Antibody substitutions against thiamin-phosphate pyrophosphorylase

The site on this gammaproteobacterial thiamin-phosphate pyrophosphorylase mixes nonpolar helix surface with acidic and basic side chains and neighbouring loops. An antibody Fv has to cover the nonpolar parts without stranding the charges, which are costly to remove from water. All structures and binding effects here are computed, and only experiments could confirm them.

Target sequence: MYQPDFPSVPFRLGLYPVVDSVTWIERLLAAGVRTLQLRIKDKRDSEVEEHVVAAIALGRKYHARLFINDYWRLAIKHQAYGVHLGQEDLETTDLSAIRNAGLRLGVSTHDDMEN

Starting Fv: VH: QVQLVQSGAEVKKPGSSVKVSCKASGGTLSRHFIGWVRQAPGQGLEWVGSVLPVLNKANYARKFQGRVTITADKSSNIAYMELTSLRFEDTAVYYCAREGDLGENYDSSKREGGYDVWGQGTTVTVSS VL: QSALTQPPSASGSPGQSVTISCTGTYNNVGWEEFVSWYQQHAGKVPKLMIFEATKRPSGVPDRFSGSKSGNTASLTVSGLQAEDEADYYCSSLDPKTASTVFGGGTKLTVL

Predicted starting complex, target first:
């Protein structure tokens, strides 16, 4: 996996929870999870923006490494910790915009997507 | 500069309810936790609860569970705290406060946290 | 009864340093860097002085500093000035209850 220069993460990400709701984000954070991903599928940006904003706010409050899956424009707009993309999404994503915004970038491998 | 302006003082009888408003200007409430903190005469600060306005998601101190409702209207930039079944010991100044941003990067030393903006306070007096 | 324990009072002379402690538990002060400190002058609203245990908001003098060890956070006021006379409150996130908890407050007197 080759990418433009991005801010480093403190340690290897490994496997971390991926959830599709703000309610689960809060539950995991309260339980001590500090690396996690919000993954909402098949919605337009306008339909998920409020959930993205809420997840980012929760991640900041708990000092978590919270990644936003796929919605890189919203992640930039709302200053997420990072964005997570599948390999196929890289061709349609402005990686320079993500890097210039200072966001971390996670990219799926086959193993990451299966877990 | 964000400012929080609260509704005016209230005098209430025991058993009644009060609803305090907190309007933000110079910035949005939607992505910030808005907390409610009270201070009885001569006493310390006591957290009542908070809301995240973008989804109207609230959390309450256990002491107030069942008597307090905290909401927000992100379109008008107003947060509300309603306290029911008022008692004499609910006499206090009630503050709303905004949790600050952590900056652009969670690892950055430029983070801003805690309640960085406070309303002027609303005195609620419960008396017969 | 406050969730976080502070001494009820502290004092110092102008120019000295005073340290105010805030003791909680593993689940709040000891959990991570969630500690904040507030200054409140008589009749005024609280003002954030320290966040994330050690950080100062813009406009807070560097003579105010925070530290944390284990379940105890500390606020140190160096070069004490008359205007520092106020009540000081610590607070912390309590992740398990999704709440914020405050200390009982410390009245700082400048002699």
């Amino acid at each position: 996996m080759y990418q433009p220069d991005f801010p480093s993460v403190p340690f290897r990400l490994g496997l971390y929870p991926v959830v599709d709701s703000v309610t689960w984000i809060e539950r995991l954070l309260a339980a001590g999870v500090r690396t996690l991903q919000l993954r909402i599928k098949d919605k337009r940006d306008s339909e998920v923006e409020e959930h993205v904003v809420a997840a980012i706010a929760l991640g900041r409050k708990y000092h978590a490494r919270l990644f936003i899956n796929d919605y890189w424009r919203l992640a930039i707009k709302h200053q997420a910790y990072g964005v997570h993309l599948g390999q196929e999404d890289l061709e349609t994503t402005d990686l320079s915009a993500i890097r210039n915004a200072g966001l971390r970038l996670g990219v799926s491998t086959h193993d990451d997507m299966e877990n | 500069q964000v400012q929080l302006v609260q509704s005016g003082a209230e005098v209430k009888k025991p058993g009644s309810s009060v609803k305090v408003s907190c309007k933000a200007s110079g910035g949005t409430l939607s992505r910030h936790f808005i907390g409610w903190v009270r201070q009885a005469p001569g006493q310390g600060l006591e957290w009542v609860g908070s809301v995240l306005p973008v989804l109207n998601k609230a959390n309450y101190a256990r002491k107030f569970q069942g008597r307090v409702t905290i909401t927000a209207d992100k379109s008008s930039n107003i947060a509300y705290m309603e306290l029911t079944s008022l008692r004499f010991e609910d006499t206090a100044v009630y503050y709303c406060a905004r949790e600050g941003d952590l900056g652009e990067n969670y690892d950055s030393s430029k983070r801003e946290g805690g309640y960085d903006v406070w309303g002027q306070g609303t005195t609620v007096t419960v008396s017969s | 009864q406050s969730a976080l324990t502070q001494p009820p009072s502290a004092s110092g002379s102008p120019g000295q340093s005073v340290t105010i402690s805030c003791t909680g538990t593993y689940n709040n002060v000891g959990w991570e860097e969630f500690v904040s400190w507030y200054q409140q002058h008589a009749g005024k609203v609280p003002k954030l002085m320290i966040f994330e245990a050690t950080k100062r908001p813009s406009g807070v003098p560097d003579r105010f500093s925070g530290s944390k060890s284990g379940n105890t956070a500390s606020l140190t006021v160096s070069g004490l000035q008359a205007e520092d006379e106020a009540d000081y409150y610590c607070s912390s996130l309590d992740p398990k209850t999704a709440s914020t908890v405050f200390g009982g407050g410390t009245k700082l007197t400048v002699l």

Numbering runs sequentially along each chain. Antibody residues are marked VH or VL, and unmarked residues belong to the target. Initially, VH CDR-H2 lies against V22, E50, V53 and A54, CDR-H3 reaches R60 and K61, and VL covers Y62 and H63. Each candidate is built from and compared with the template, the best design so far.

VH E112F, in CDR-H3, ranks higher than the starting design. The glutamate has no lasting target contact, whereas the phenylalanine rests against A57, R60 and K61, and its backbone hydrogen-bonds to the R60 backbone and to H63. The ring probably suits the nonpolar stems of the basic side chains. VH R111 also gains contact with H63, while VH Y106 leaves Y81. This candidate becomes the template.

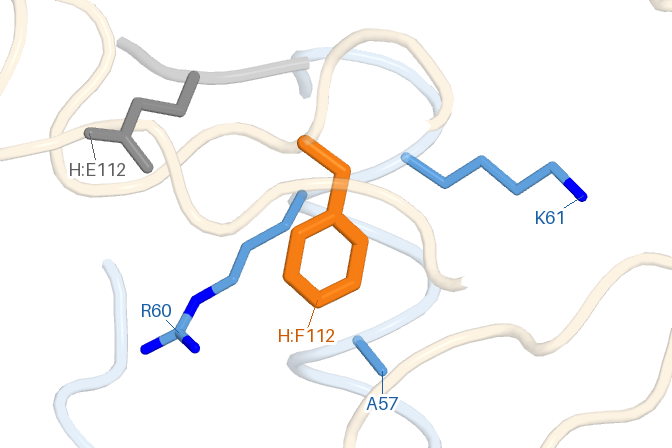
VH E112F with target A57, R60 and K61, showing the old side chain in gray, the new one in orange and target residues in blue. Only one of the repeated predictions is pictured each time, with dashes for its possible hydrogen bonds; some don't hold up in repeat predictions, and the text doesn't count them.

With VH E99D, in CDR-H3, computed binding drops sharply. The glutamate only grazes K61 in this template, although it forms a salt bridge there in the starting design. With aspartate, the complex cannot be placed reliably. The charge is unchanged, so the shorter reach may matter, but so light a contact hardly explains the size of the loss.

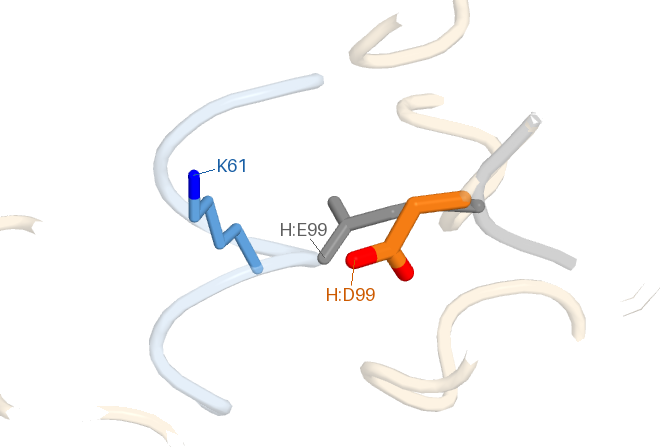
VH E99D overlaid on the template's pose, with target K61.

VH F33N in CDR-H1 with VH L55V in CDR-H2 ranks far worse. VH F33 covers A57, L58 and K61; asparagine keeps K61 and hydrogen-bonds to the R60 backbone. VH L55 fits against V22, E50, H51 and A54, whereas valine just brushes A54 and L58. The pose shifts, pulling VH V54 off E50 and V53. Lost nonpolar coverage is a plausible cause, though the two substitutions cannot be separated.

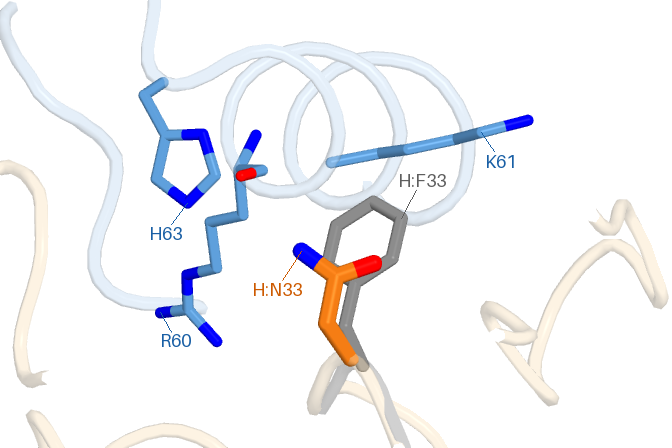
VH F33N with target R60, K61 and H63.

The candidate carrying VH R31N in CDR-H1 and VL A98L in CDR-L3 ranks much lower. The arginine lightly touches V53 and A57, and the asparagine instead skims L15. The leucine turns the alanine's faint contact with E26 and Y62 into packing against E26 and R27. However, the pose moves, VH F112 leaves A57 and R60, and VH N59 loses its hydrogen bond to E26. These losses seem to outweigh the local gain.

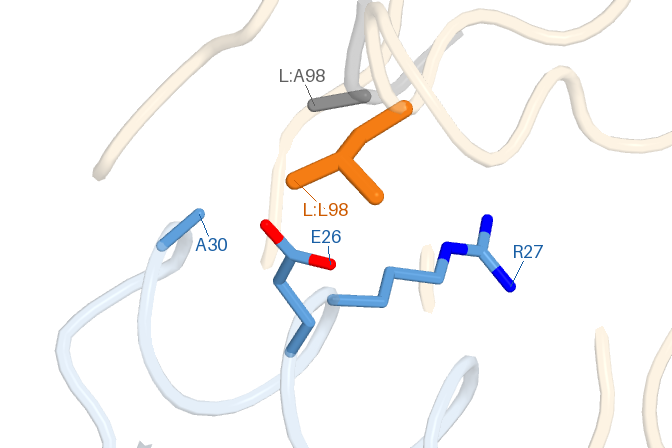
VL A98L with target E26, R27 and A30.

Combining VH F33I with VH K110M, in CDR-H3, sends computed binding far down. In the template, the phenylalanine spans A57, L58 and K61, and the lysine sits at the fringe of R60 and Q79. The candidate has no dependable binding geometry. Branched isoleucine may be a poor replacement for a flat ring, but the methionine could also contribute.

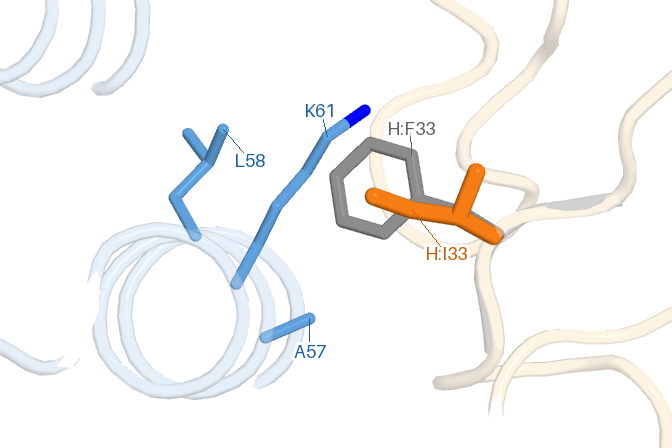
VH F33I overlaid on the template's pose, with target A57, L58 and K61.

VH A58P in CDR-H2 together with VH F112I ranks far lower. Neither alanine nor proline holds a target contact at VH 58. Isoleucine loses the phenylalanine's packing and backbone hydrogen bonds, and VH L102 and VH Y106 meet R60 instead. Nonpolar character alone appears insufficient at VH 112, although proline may also distort CDR-H2.

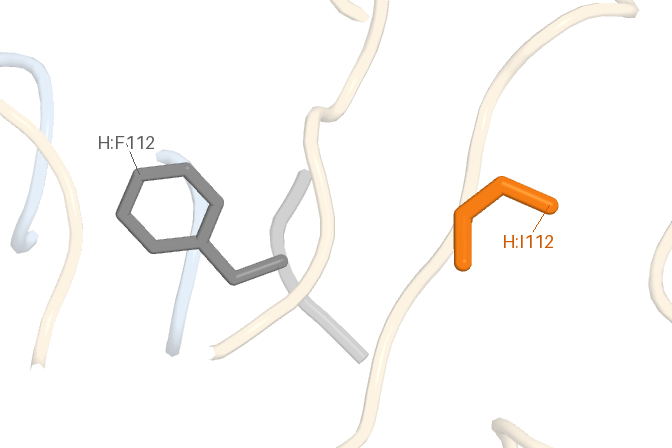
Close-up of VH F112I.

VH R31S with VL E32P, in CDR-L1, leaves the ranking about level, and the template stays. Serine keeps the arginine's glancing contact with V53 and A57. Proline gives up the glutamate's salt bridge to R34, and VL W31 loses G32. That salt bridge seems dispensable, perhaps because water competes for its charges, unless the serine offsets its loss.

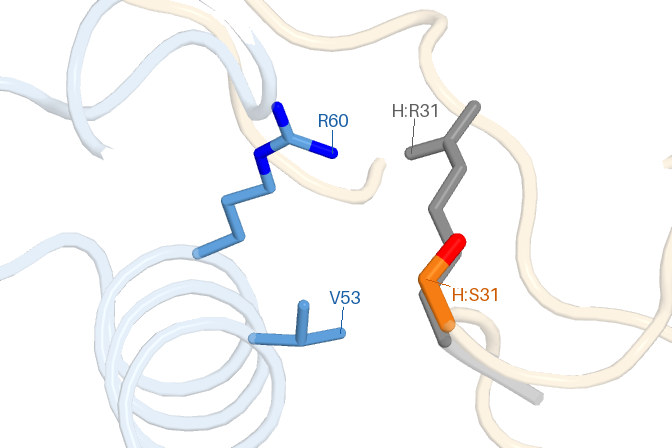
VH R31S with target V53 and R60.

Computed binding falls steeply with VH L55N. Leucine occupies the patch formed by V22, E50, H51 and A54, and with asparagine the model finds no convincing placement. The side chains are similar in size, so the likely problem is a polar amide where a hydrocarbon fits. This single substitution shows that VH 55 is sensitive in its own right.

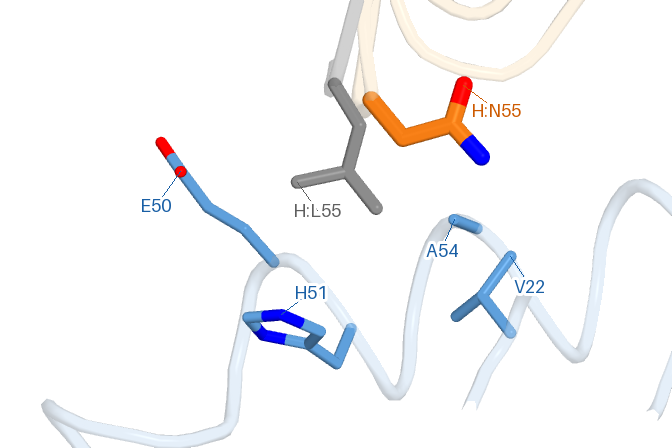
VH L55N overlaid on the template's pose, with target V22, E50, H51 and A54.

On its own, VH R31N ranks far worse. The arginine's slight contact with V53 and A57 disappears and the pose shifts. Since serine is tolerated in the earlier pair, a need for arginine's charge or length is unlikely, and the contacts leave the loss unexplained. This substitution could account for the poor result with VL A98L, so that leucine cannot be judged separately.

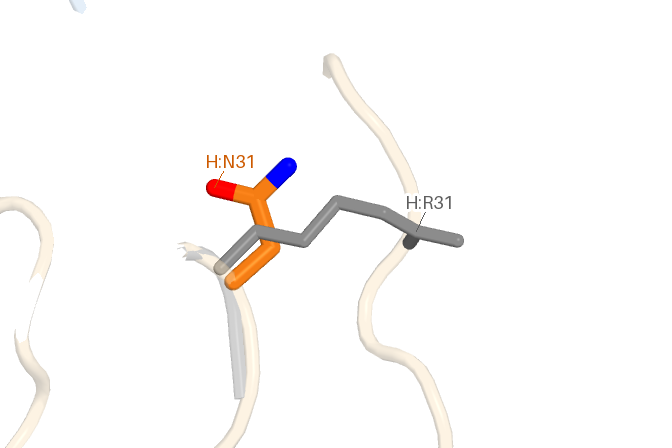
Close-up of VH R31N.

VH R111G, in CDR-H3, ranks lower. Arginine lies against H63, while glycine only approaches R60. Neighbouring VH F112 loses its backbone hydrogen bonds to R60 and H63, and new contacts from VH E99 to K61 and VL E52 to H63 do not make up the difference. The arginine may help hold the loop in position, with glycine leaving it too flexible.

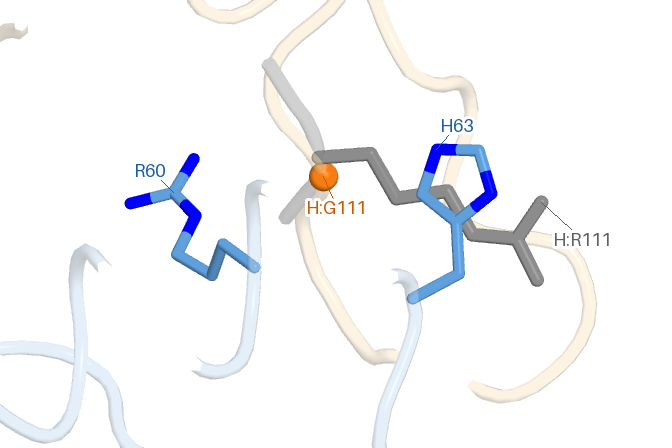
VH R111G with target R60 and H63.

VL P95I with VL A98K, both in CDR-L3, ranks better. Isoleucine sits firmly against A30 and Y62, which proline only skims. Lysine reaches E26 and A30, replacing the alanine's marginal contacts. The longer side chains probably fill spare room, and lysine's charge may suit E26, although no salt bridge is seen. Neither can be credited alone, and both enter the template.

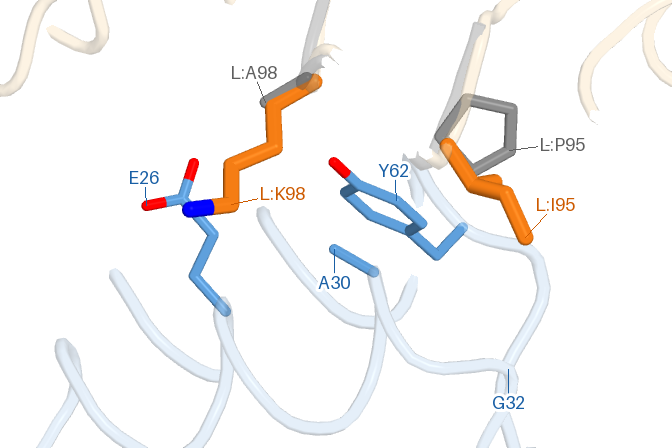
VL P95I and VL A98K with target E26, A30, G32 and Y62.

With VL T100D, in CDR-L3, computed binding is essentially unchanged. Threonine has no persistent contact, whereas aspartate forms a salt bridge to K61, which also gains packing from VH E99 and VL L93. The cost of taking the carboxylate out of water may cancel the attraction. The substitution is not kept.

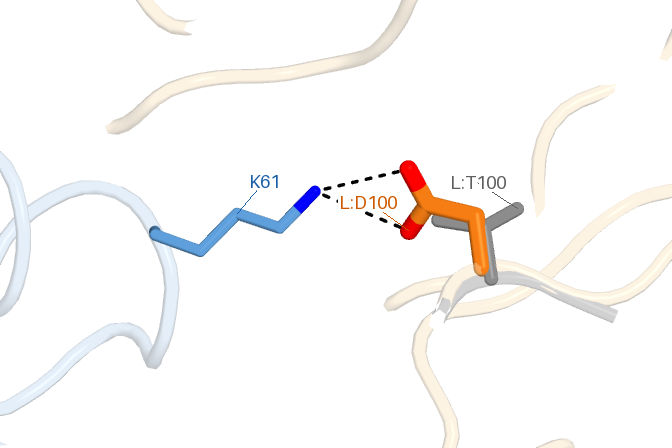
VL T100D with target K61.

The candidate with VH R111L and VH F112M ranks much worse. The substitutions remove the arginine next to H63 and the ring over A57, R60 and K61, and no trustworthy pose emerges. Both replacements are nonpolar, which suggests that this stretch needs particular shapes, though either could be responsible.

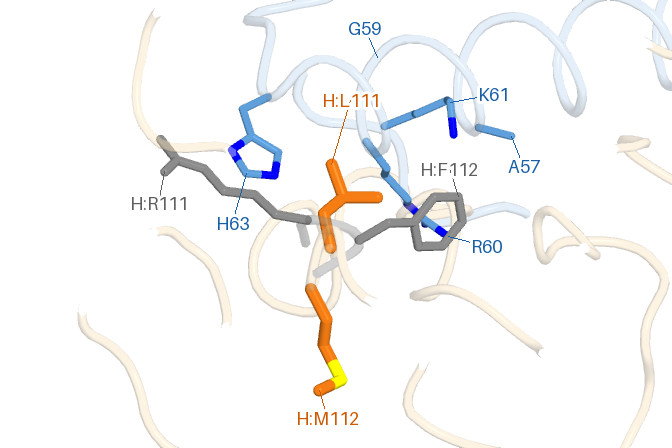
VH R111L and VH F112M overlaid on the template's pose, with target A57, R60, K61 and H63.

For VH R111K with VH F112R, computed binding goes down. Neither new residue keeps a stable contact, so the H63 packing, ring contacts and backbone hydrogen bonds all go. VH L102 engages R60 instead, while VL I95 loses A30. Arginine at VH 112 may be repelled by R60 and K61, and retaining a positive charge at VH 111 does not preserve the arrangement.

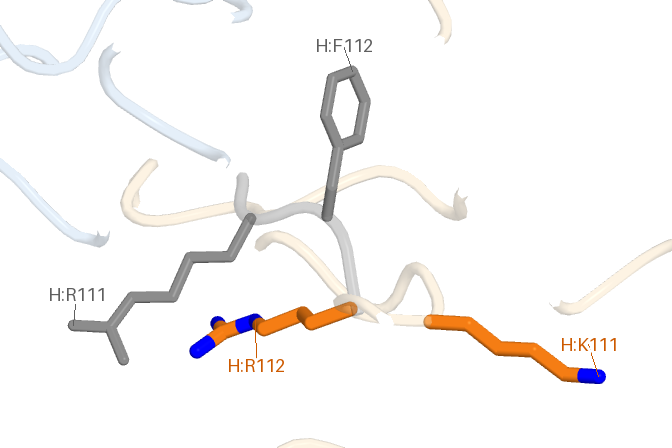
Close-up of VH R111K and VH F112R.

VL I95L ranks about the same. Leucine meets A30 and Y62 just as isoleucine does, so this spot appears to accept either branching pattern. The template keeps isoleucine.

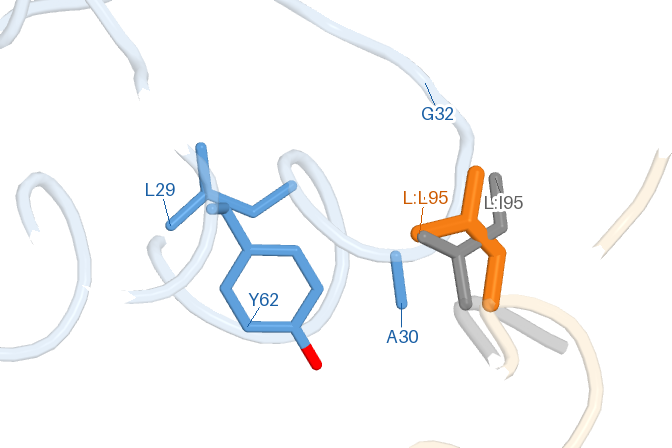
VL I95L with target L29, A30, G32 and Y62.

VH F33L with VH S108Y, in CDR-H3, ranks far lower. The template has the ring against A57, L58 and K61 and the small serine against G102; the candidate cannot be positioned with confidence. Leucine may cover too little, or tyrosine may crowd the target. Every replacement of VH F33 comes with another substitution, so its importance remains an inference.

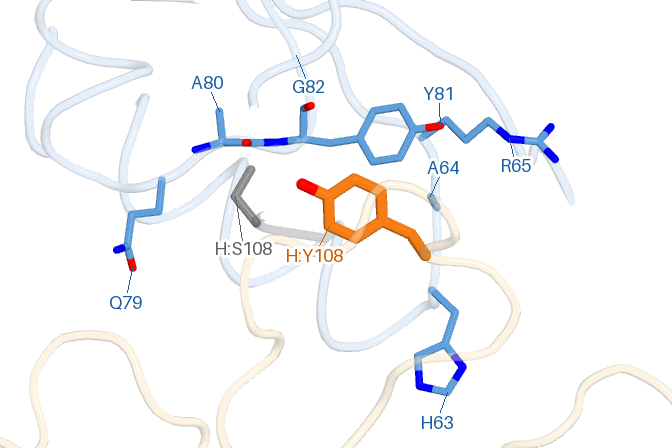
VH S108Y overlaid on the template's pose, with target H63, R65, Q79 and Y81.

The best design carries VH E112F, VL P95I and VL A98K. It ranks far higher than the start, and its interface is predicted with confidence.

Final Fv: VH: QVQLVQSGAEVKKPGSSVKVSCKASGGTLSRHFIGWVRQAPGQGLEWVGSVLPVLNKANYARKFQGRVTITADKSSNIAYMELTSLRFEDTAVYYCAREGDLGENYDSSKRFGGYDVWGQGTTVTVSS VL: QSALTQPPSASGSPGQSVTISCTGTYNNVGWEEFVSWYQQHAGKVPKLMIFEATKRPSGVPDRFSGSKSGNTASLTVSGLQAEDEADYYCSSLDIKTKSTVFGGGTKLTVL

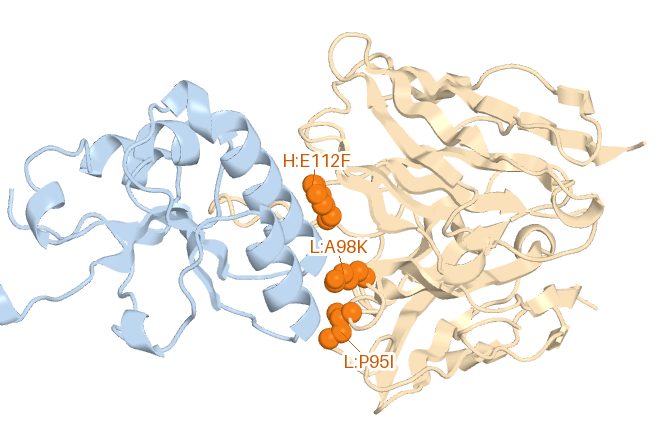
The whole final complex, with the target in pale blue, the Fv in pale orange and side chains that differ from the start as orange spheres.

Against this target, the predictions favor well-fitted nonpolar coverage of the helices. The clearest preferences are phenylalanine at VH 112, over A57, R60 and K61, and leucine at VH 55, by V22 and A54. They also favor keeping arginine at VH 111 beside H63, glutamate at VH 99 near K61 and, less certainly, the ring at VH 33. On VL, isoleucine or leucine at 95 suits A30 and Y62, accompanied by lysine at 98 near E26.

The predictions argue against asparagine at VH 31 or VH 55, aspartate at VH 99 and glycine at VH 111, and every candidate that replaces VH F112 ranks lower. Salt bridges alone are a poor guide: the candidate that adds one to K61 and the candidate that drops one to R34 both leave computed binding about where it was.